Scientist: An arginine in the active site is the landmark on this target, the phosphohistidine phosphatase SixA. Here are the sequences.
Target, SixA: MKTLLLMRHAKSDWGDPRLPDSARPLNARGRRAATALGHWLRAQNLHPDQILCSSSVRTRETCARLKLDTAPDLIDSLYLAEADEMLAVLRRASGDLVLMLGHNPGIAEFAALLVAKAPDHDRFEDYPTGATLLVQFDIADWSALQPGTGSALHFLTPHDLP
Binder, starting design: MLTEEQRERRRRLRPIFRAYRALQGAIYAALQERARLAAEGGDGGEAIDEIDRWIADEIEETARTFPDPEDRERFLRSMRDMLED

Structure prediction before any mutation:
Amino acid sequence: MKTLLLMRHAKSDWGDPRLPDSARPLNARGRRAATALGHWLRAQNLHPDQILCSSSVRTRETCARLKLDTAPDLIDSLYLAEADEMLAVLRRASGDLVLMLGHNPGIAEFAALLVAKAPDHDRFEDYPTGATLLVQFDIADWSALQPGTGSALHFLTPHDLP
Amino acid sequence: MLTEEQRERRRRLRPIFRAYRALQGAIYAALQERARLAAEGGDGGEAIDEIDRWIADEIEETARTFPDPEDRERFLRSMRDMLED
């Protein structure tokens, strides 16, 4: 059994015009949302043993604010990655509960590709900032991962959190 | 190994994701320029209005390429999300 937490970075800041896109940080709302997502993960007893994080500032900040015990692997190819690249990266994972942090539109396309059935949530298709999918696969190794086989256990956005 | 339902879902969503990706670079560049003009102070309002109008026009022009009203609404929702990123 292998489990994925697929999370889009929290809301980012546009206030500094000198920063390239990859360096844009979270805004205040995004920082609060990332903190709330971290609390939700702990409340669900979800402790990733591997973290695959896009190298952008906004994904790294989201990860840091989750306050997890596992250090992220920073992966340049996840920055604005298409779904096929996300799949290739995930197939090389070694953890049992993997967190992947990425960007739209690739992450929304990847979530839709992975699940056997779309979760019953009206924001699943557009995957807003902070959106998080918990999906499980009946496989022994990530190298055996096949699209369309994932059981969606949870899907939420920060708006769903207290 | 996709089921019929899964293939149908992908067929409906693929054009929306392609449109998002096609606009993303240009809209992000426009938002960055908008932020630069806002930070300069003074009366940059006319240039900002032109950027806002251009973004709205690009989104609407792209939305018109979807013949199904539900797909247009899905696309427009994804654009509201992009602009609030």
The landmark is Arg8. What surrounds it, and how does the binder meet it?

Colleague: Target Arg24 and Arg58 lie close by, so this patch is strongly positive. The binder's last residue, Asp85, forms a salt bridge with Arg8 and hydrogen bonds with target Ser12. Asp81, on the binder's third helix, also pairs with Arg8. The first helix runs along the rest of the site, from target Trp14 past Pro105 and Glu109 to the stretch from Ala112 to Ala118. One caution: the structures and the binding outcomes alike are computed, and no experiment stands behind them.

Scientist: Start midway along the first helix, where Phe17 packs on target Ala108 and Glu109. What does F17H do to the parent sequence, meaning the best design so far?

Colleague: It underperforms in silico, so the parent sequence stays. His17 hydrogen bonds to Glu109 and touches Pro105, but the packing on Ala108 is gone. A likely reason is that histidine is smaller and more polar than phenylalanine, so it gives less greasy contact.

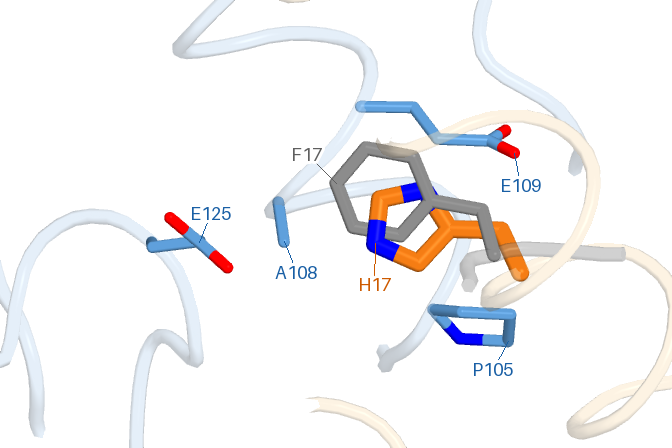
F17H, old side chain gray and new one orange, with target Pro105, Ala108, Glu109 and Glu125 in blue. Dashes in these pictures mark polar contacts in a single prediction; the text goes by what most predictions agree on, which may be fewer bonds.

Scientist: The next candidate has two mutations, R9E and R77Y. Arg9, on the first helix, hydrogen bonds to the backbone of target Ala112 and Val115. Arg77, on the third, does so with Asp122 and packs on Asp126.

Colleague: This pair is predicted to bind far more weakly, and the parent sequence is kept. Glu9 has no steady contact with the target, whereas Tyr77 still packs on Asp126 and gains a hydrogen bond to Arg123. The loss at position 9 may matter more, but the two changes aren't separated.

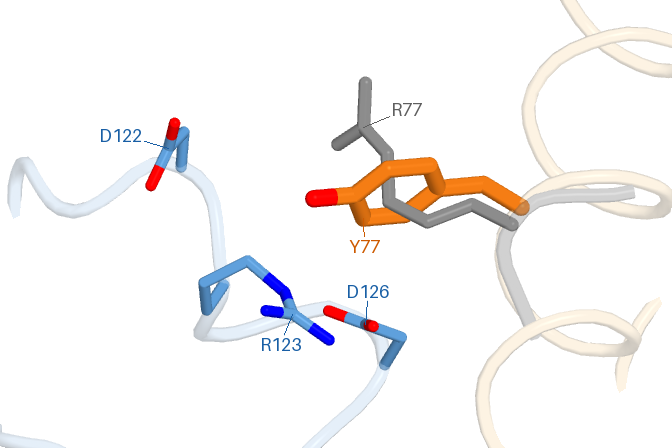
R77Y, with target Asp122, Arg123 and Asp126.

Scientist: Now Y28W with D85W. Tyr28, further along the first helix, packs on target Trp14 and Asp21; Asp85 is the acid facing Arg8. Can tryptophan serve at both places?

Colleague: The predicted effect is strongly negative, and the parent sequence is unchanged. Neither tryptophan can be placed reliably, so their new contacts are unknown. What is certain is that D85W removes a negative charge from beside an arginine, which probably hurts. The share due to Trp28 can't be told.

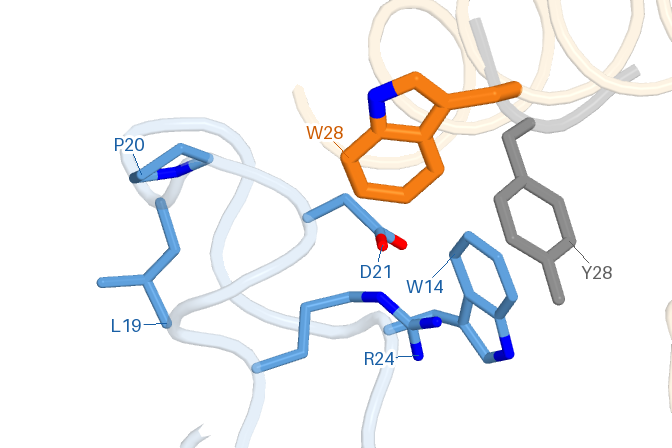
Y28W, with target Trp14, Leu19, Pro20, Asp21 and Arg24.

Scientist: Position 28 again, alone this time: Y28R. Arginine could pair with target Asp21.

Colleague: It does pair with Asp21, and it still packs on Trp14, yet it comes out behind in the prediction. The parent sequence keeps Tyr28. Arg28 also sits near target Arg24 and Arg58, and repulsion between like charges may outweigh the new salt bridge.

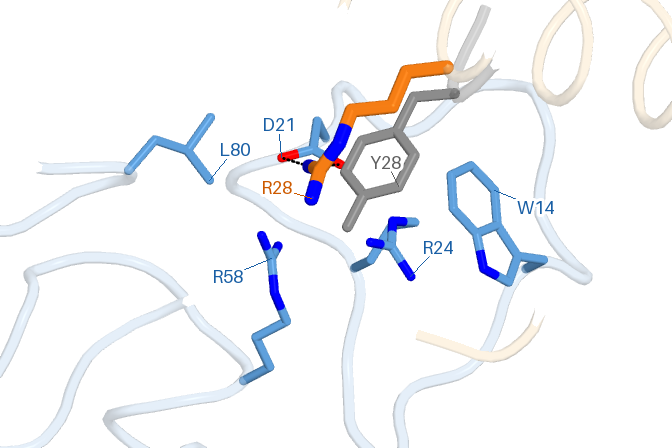
Y28R, with target Trp14, Asp21, Arg24, Arg58 and Leu80.

Scientist: What about R9Q together with F17M? Glutamine is polar but uncharged, and methionine is greasy but not aromatic.

Colleague: That candidate is expected to reduce affinity by a large margin, so the parent sequence stands. Gln9, like Glu9 before it, makes no steady contact. Met17 packs on Pro105 and Glu109 but not on Ala108. The losses at both positions fit the result, though their shares are unknown.

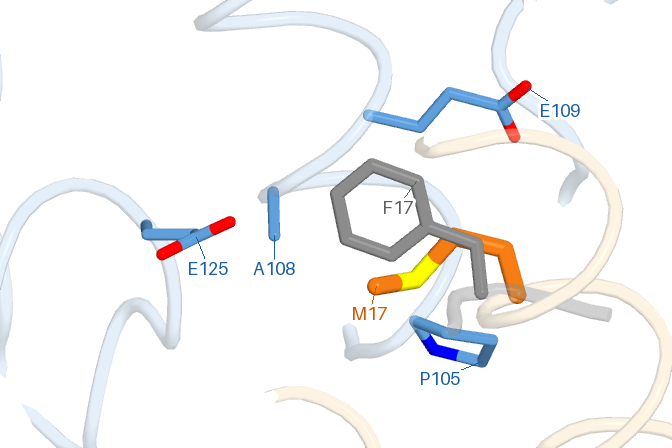
F17M, with target Pro105, Ala108, Glu109 and Glu125.

Scientist: Next, Y20H and A39L, both on the first helix. Tyr20 packs on target Asn104 and Pro105, while Ala39 has only marginal contact with Pro17.

Colleague: Together they're predicted to bind more weakly, and nothing carries forward. His20 keeps Pro105 but loses Asn104, which suits a smaller ring reaching less surface. Leu39 does pack on Pro17, so added greasy contact there doesn't rescue the pair.

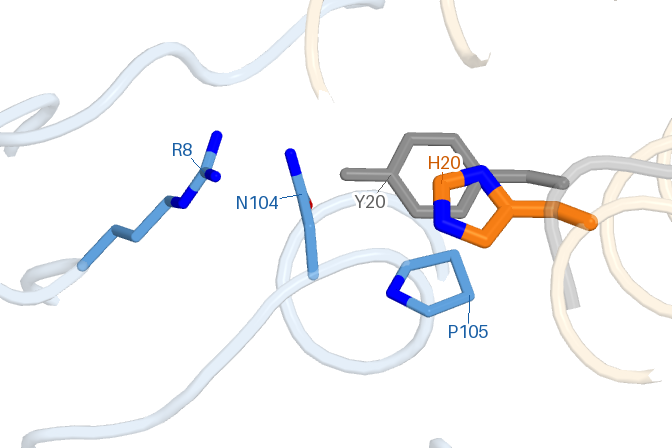
Y20H, with target Arg8, Asn104 and Pro105.

Scientist: Then F17Y plus E84D. One adds a hydroxyl to the ring at position 17; the other shortens an acid near the end of the third helix, where Glu84's backbone hydrogen bonds to target Lys11.

Colleague: This candidate comes out ahead in the prediction and becomes the parent sequence. Tyr17 packs on Pro105, Ala108 and Glu109 and hydrogen bonds to the backbone of Glu125. Asp84 keeps the backbone hydrogen bond and adds a salt bridge with Lys11. Either change could be responsible; tyrosine plausibly helps by staying aromatic while gaining a polar group.

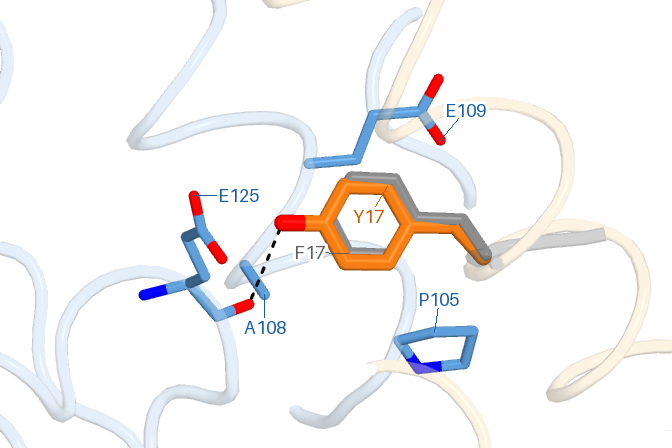
F17Y, with target Pro105, Ala108, Glu109 and Glu125.

Scientist: From that parent, D81S. Asp81 has a salt bridge with Arg8 and a hydrogen bond to Asn104, so the mutation gives up a charge beside the landmark arginine.

Colleague: Even so, it outperforms the parent in silico and replaces it. Ser81 hydrogen bonds to both Arg8 and Asn104, and it also reaches target Asp126, by packing and by a hydrogen bond to its backbone. A neutral hydroxyl probably sits more easily beside Asp126 than a second acid would. As the only mutation, D81S gets the credit.

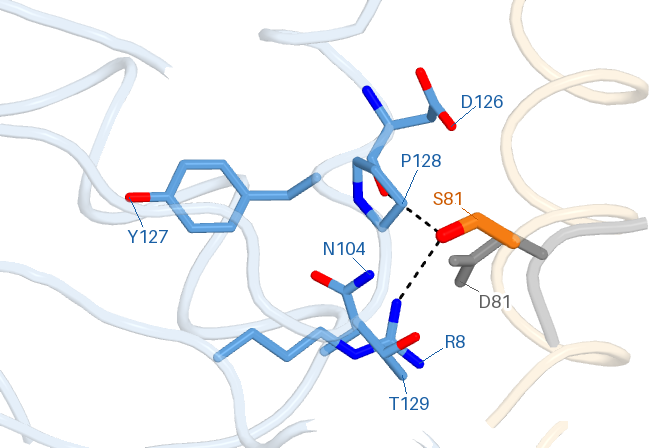
D81S, with target Arg8, Asn104, Asp126, Tyr127, Pro128 and Thr129.

Scientist: Now A35W and D85Y. Ala35, late in the first helix, only grazes Trp14 and Pro17. Asp85 now has salt bridges with Arg8, Arg24 and Arg58.

Colleague: The predicted effect is negative, and the parent sequence remains. Both new rings pack on Trp14, but Tyr85 gives up all three salt bridges and the hydrogen bonds to His9 and Ser12. Losing the negative charge among three arginines is the likeliest cost, though Trp35 could contribute.

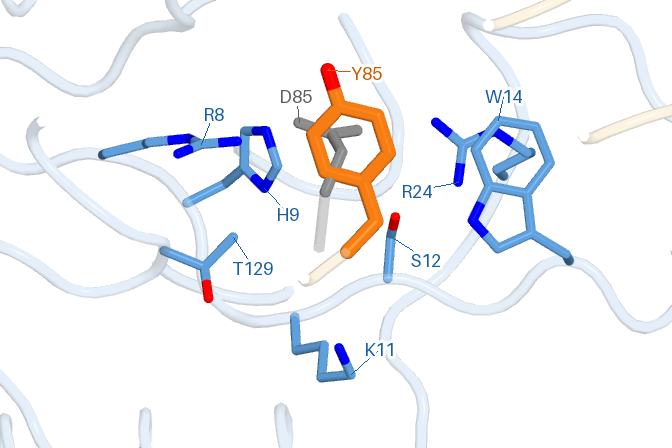
D85Y, with target Arg8, His9, Lys11, Ser12, Trp14, Arg24 and Thr129.

Scientist: And S78N? Ser78 is on the third helix, at the edge of contact with target Asp126.

Colleague: It's expected to reduce affinity, so Ser78 stays. Asn78 actually packs on Asp126, and Tyr17 regains its hydrogen bond to the backbone of Glu125. The contacts don't explain the loss.

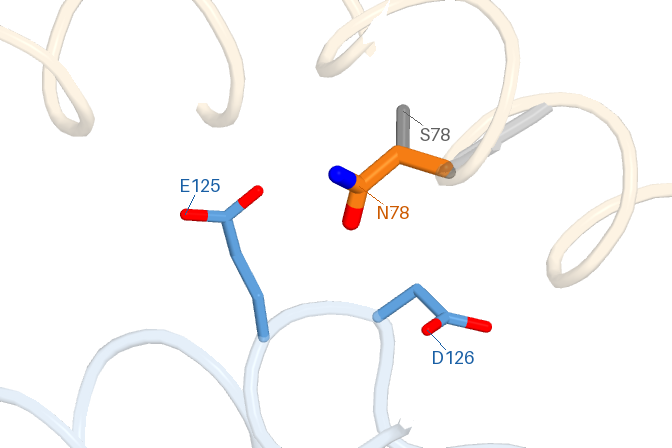
S78N, with target Glu125 and Asp126.

Scientist: M82L is also on the third helix, but Met82 has no steady contact with the target.

Colleague: The prediction shows no real difference, and the parent sequence is retained. Leu82 has no steady contact either, and one greasy side chain replaces another, so a neutral result is unsurprising.

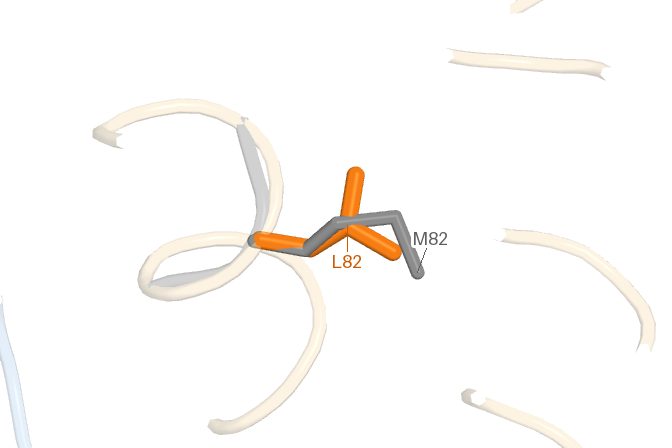
M82L, with no target residue close enough to be drawn.

Scientist: Two mutations on the first helix next: Q6E and Q32R. Gln6 hydrogen bonds to the backbone of target Ala116 and Gly148. Gln32 packs on Trp14 and hydrogen bonds to the backbone of Leu19.

Colleague: The pair is predicted to bind more tightly and is carried forward as the parent sequence. Glu6 moves to Lys117, packing on it, and hydrogen bonds to the backbone of Ala118. Arg32 keeps both of glutamine's contacts and adds the backbone of Pro17. An acid near a lysine is a sensible match, but the gain can't be divided between the two.

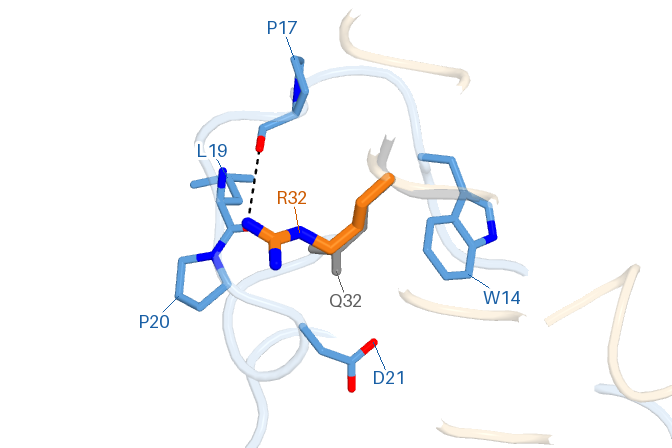
Q32R, with target Trp14, Pro17, Leu19, Pro20 and Asp21.

Scientist: R21E with A39T, then. Arg21, on the first helix, packs on target Glu82 and Pro105.

Colleague: It comes out behind in the prediction, leaving the parent sequence in place. Glu21 still packs on Glu82, but now acid faces acid, and the contact with Pro105 is gone. Repulsion is the probable reason. Thr39 has only slight contact, as Ala39 did, though its part isn't isolated.

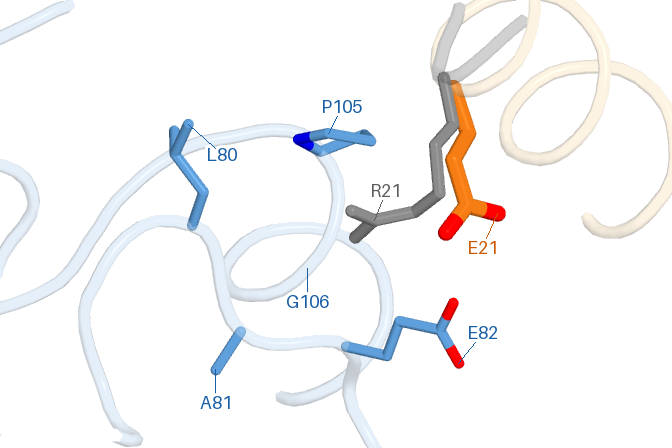
R21E, with target Leu80, Ala81, Glu82, Pro105 and Gly106.

Scientist: Does position 32 need arginine in particular? The candidate is R32K.

Colleague: Apparently not: the two are predicted to bind about equally, and the parent sequence keeps Arg32. Lys32 packs on Pro17 but loses Trp14 and the backbone hydrogen bonds. Both side chains are long and positive, which may be enough here.

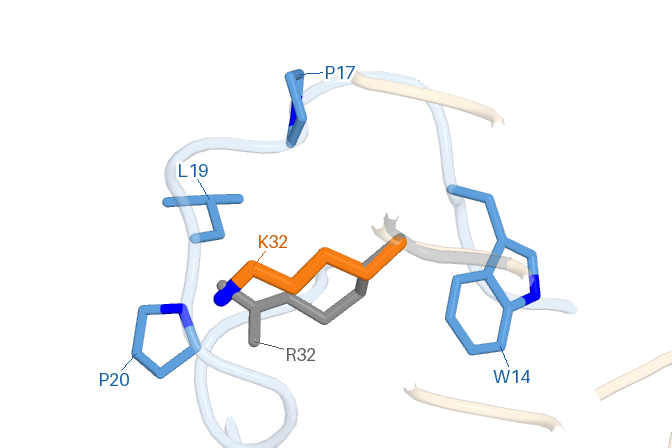
R32K, with target Trp14, Pro17, Leu19 and Pro20.

Scientist: Consider R10Q and A35L. Arg10 packs on target Leu113, and Ala35 on Pro17.

Colleague: The candidate underperforms badly in silico, and the parent sequence is not replaced. Gln10 swaps the Leu113 packing for a hydrogen bond to the backbone of Ala112; Leu35 shifts from Pro17 to Trp14. Arg9 also loses its salt bridge with Glu125. Gln10 is shorter and uncharged, which may matter, but the blame can't be assigned.

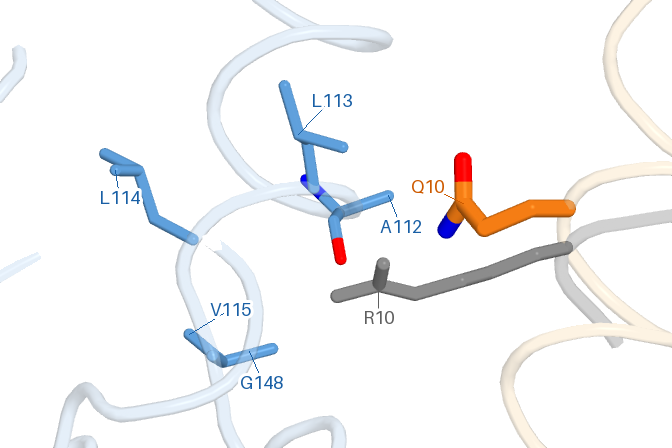
R10Q, with target Ala112, Leu113, Leu114, Val115 and Gly148.

Scientist: So which design leads, and what does this target want?

Colleague: The best is the parent sequence set by Q6E and Q32R, which also carries F17Y, E84D and D81S. It is predicted to bind far more tightly than the starting design.
Final design: MLTEEERERRRRLRPIYRAYRALQGAIYAALRERARLAAEGGDGGEAIDEIDRWIADEIEETARTFPDPEDRERFLRSMRSMLDD

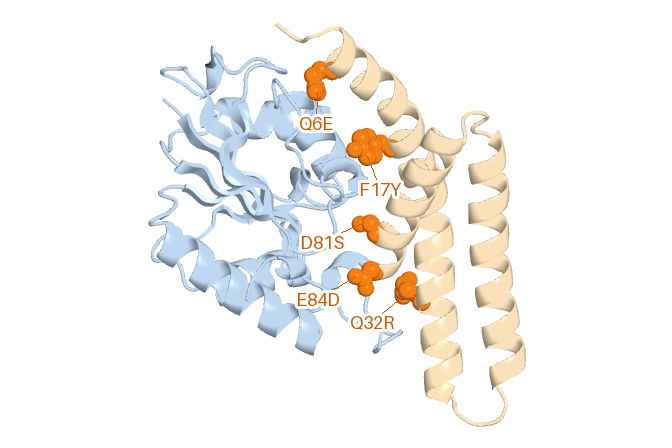
The whole final complex, target pale blue and binder pale orange, with side chains that differ from the start as orange spheres.

Scientist: And the lessons by position?

Colleague: The predictions favor an acid at position 85, among Arg8, Arg24 and Arg58; both aromatic replacements lose, though each came with another mutation. Position 81 favors a small hydroxyl, which serves Arg8 and Asp126 together. At 17 a large aromatic ring looks best, with tyrosine promising but not proven alone. Tyrosine suits 28, by Trp14 and Asp21, where added positive charge is a poor fit near the arginines.

Arginine looks valuable at 9, since neither replacement keeps steady contact, and probably at 10 and 21, where an acid would face Glu82 from position 21. Position 32 accepts either long, positive side chain. An acid at 6, near Lys117, and aspartate at 84, near Lys11, fit the charges but remain untested singly. Avoid putting like charge beside like, and be wary of removing the acid at 85, even though 81 does better without its own. Don't assume that an extra contact means tighter predicted binding: Y28R and S78N both gain one and still fall behind.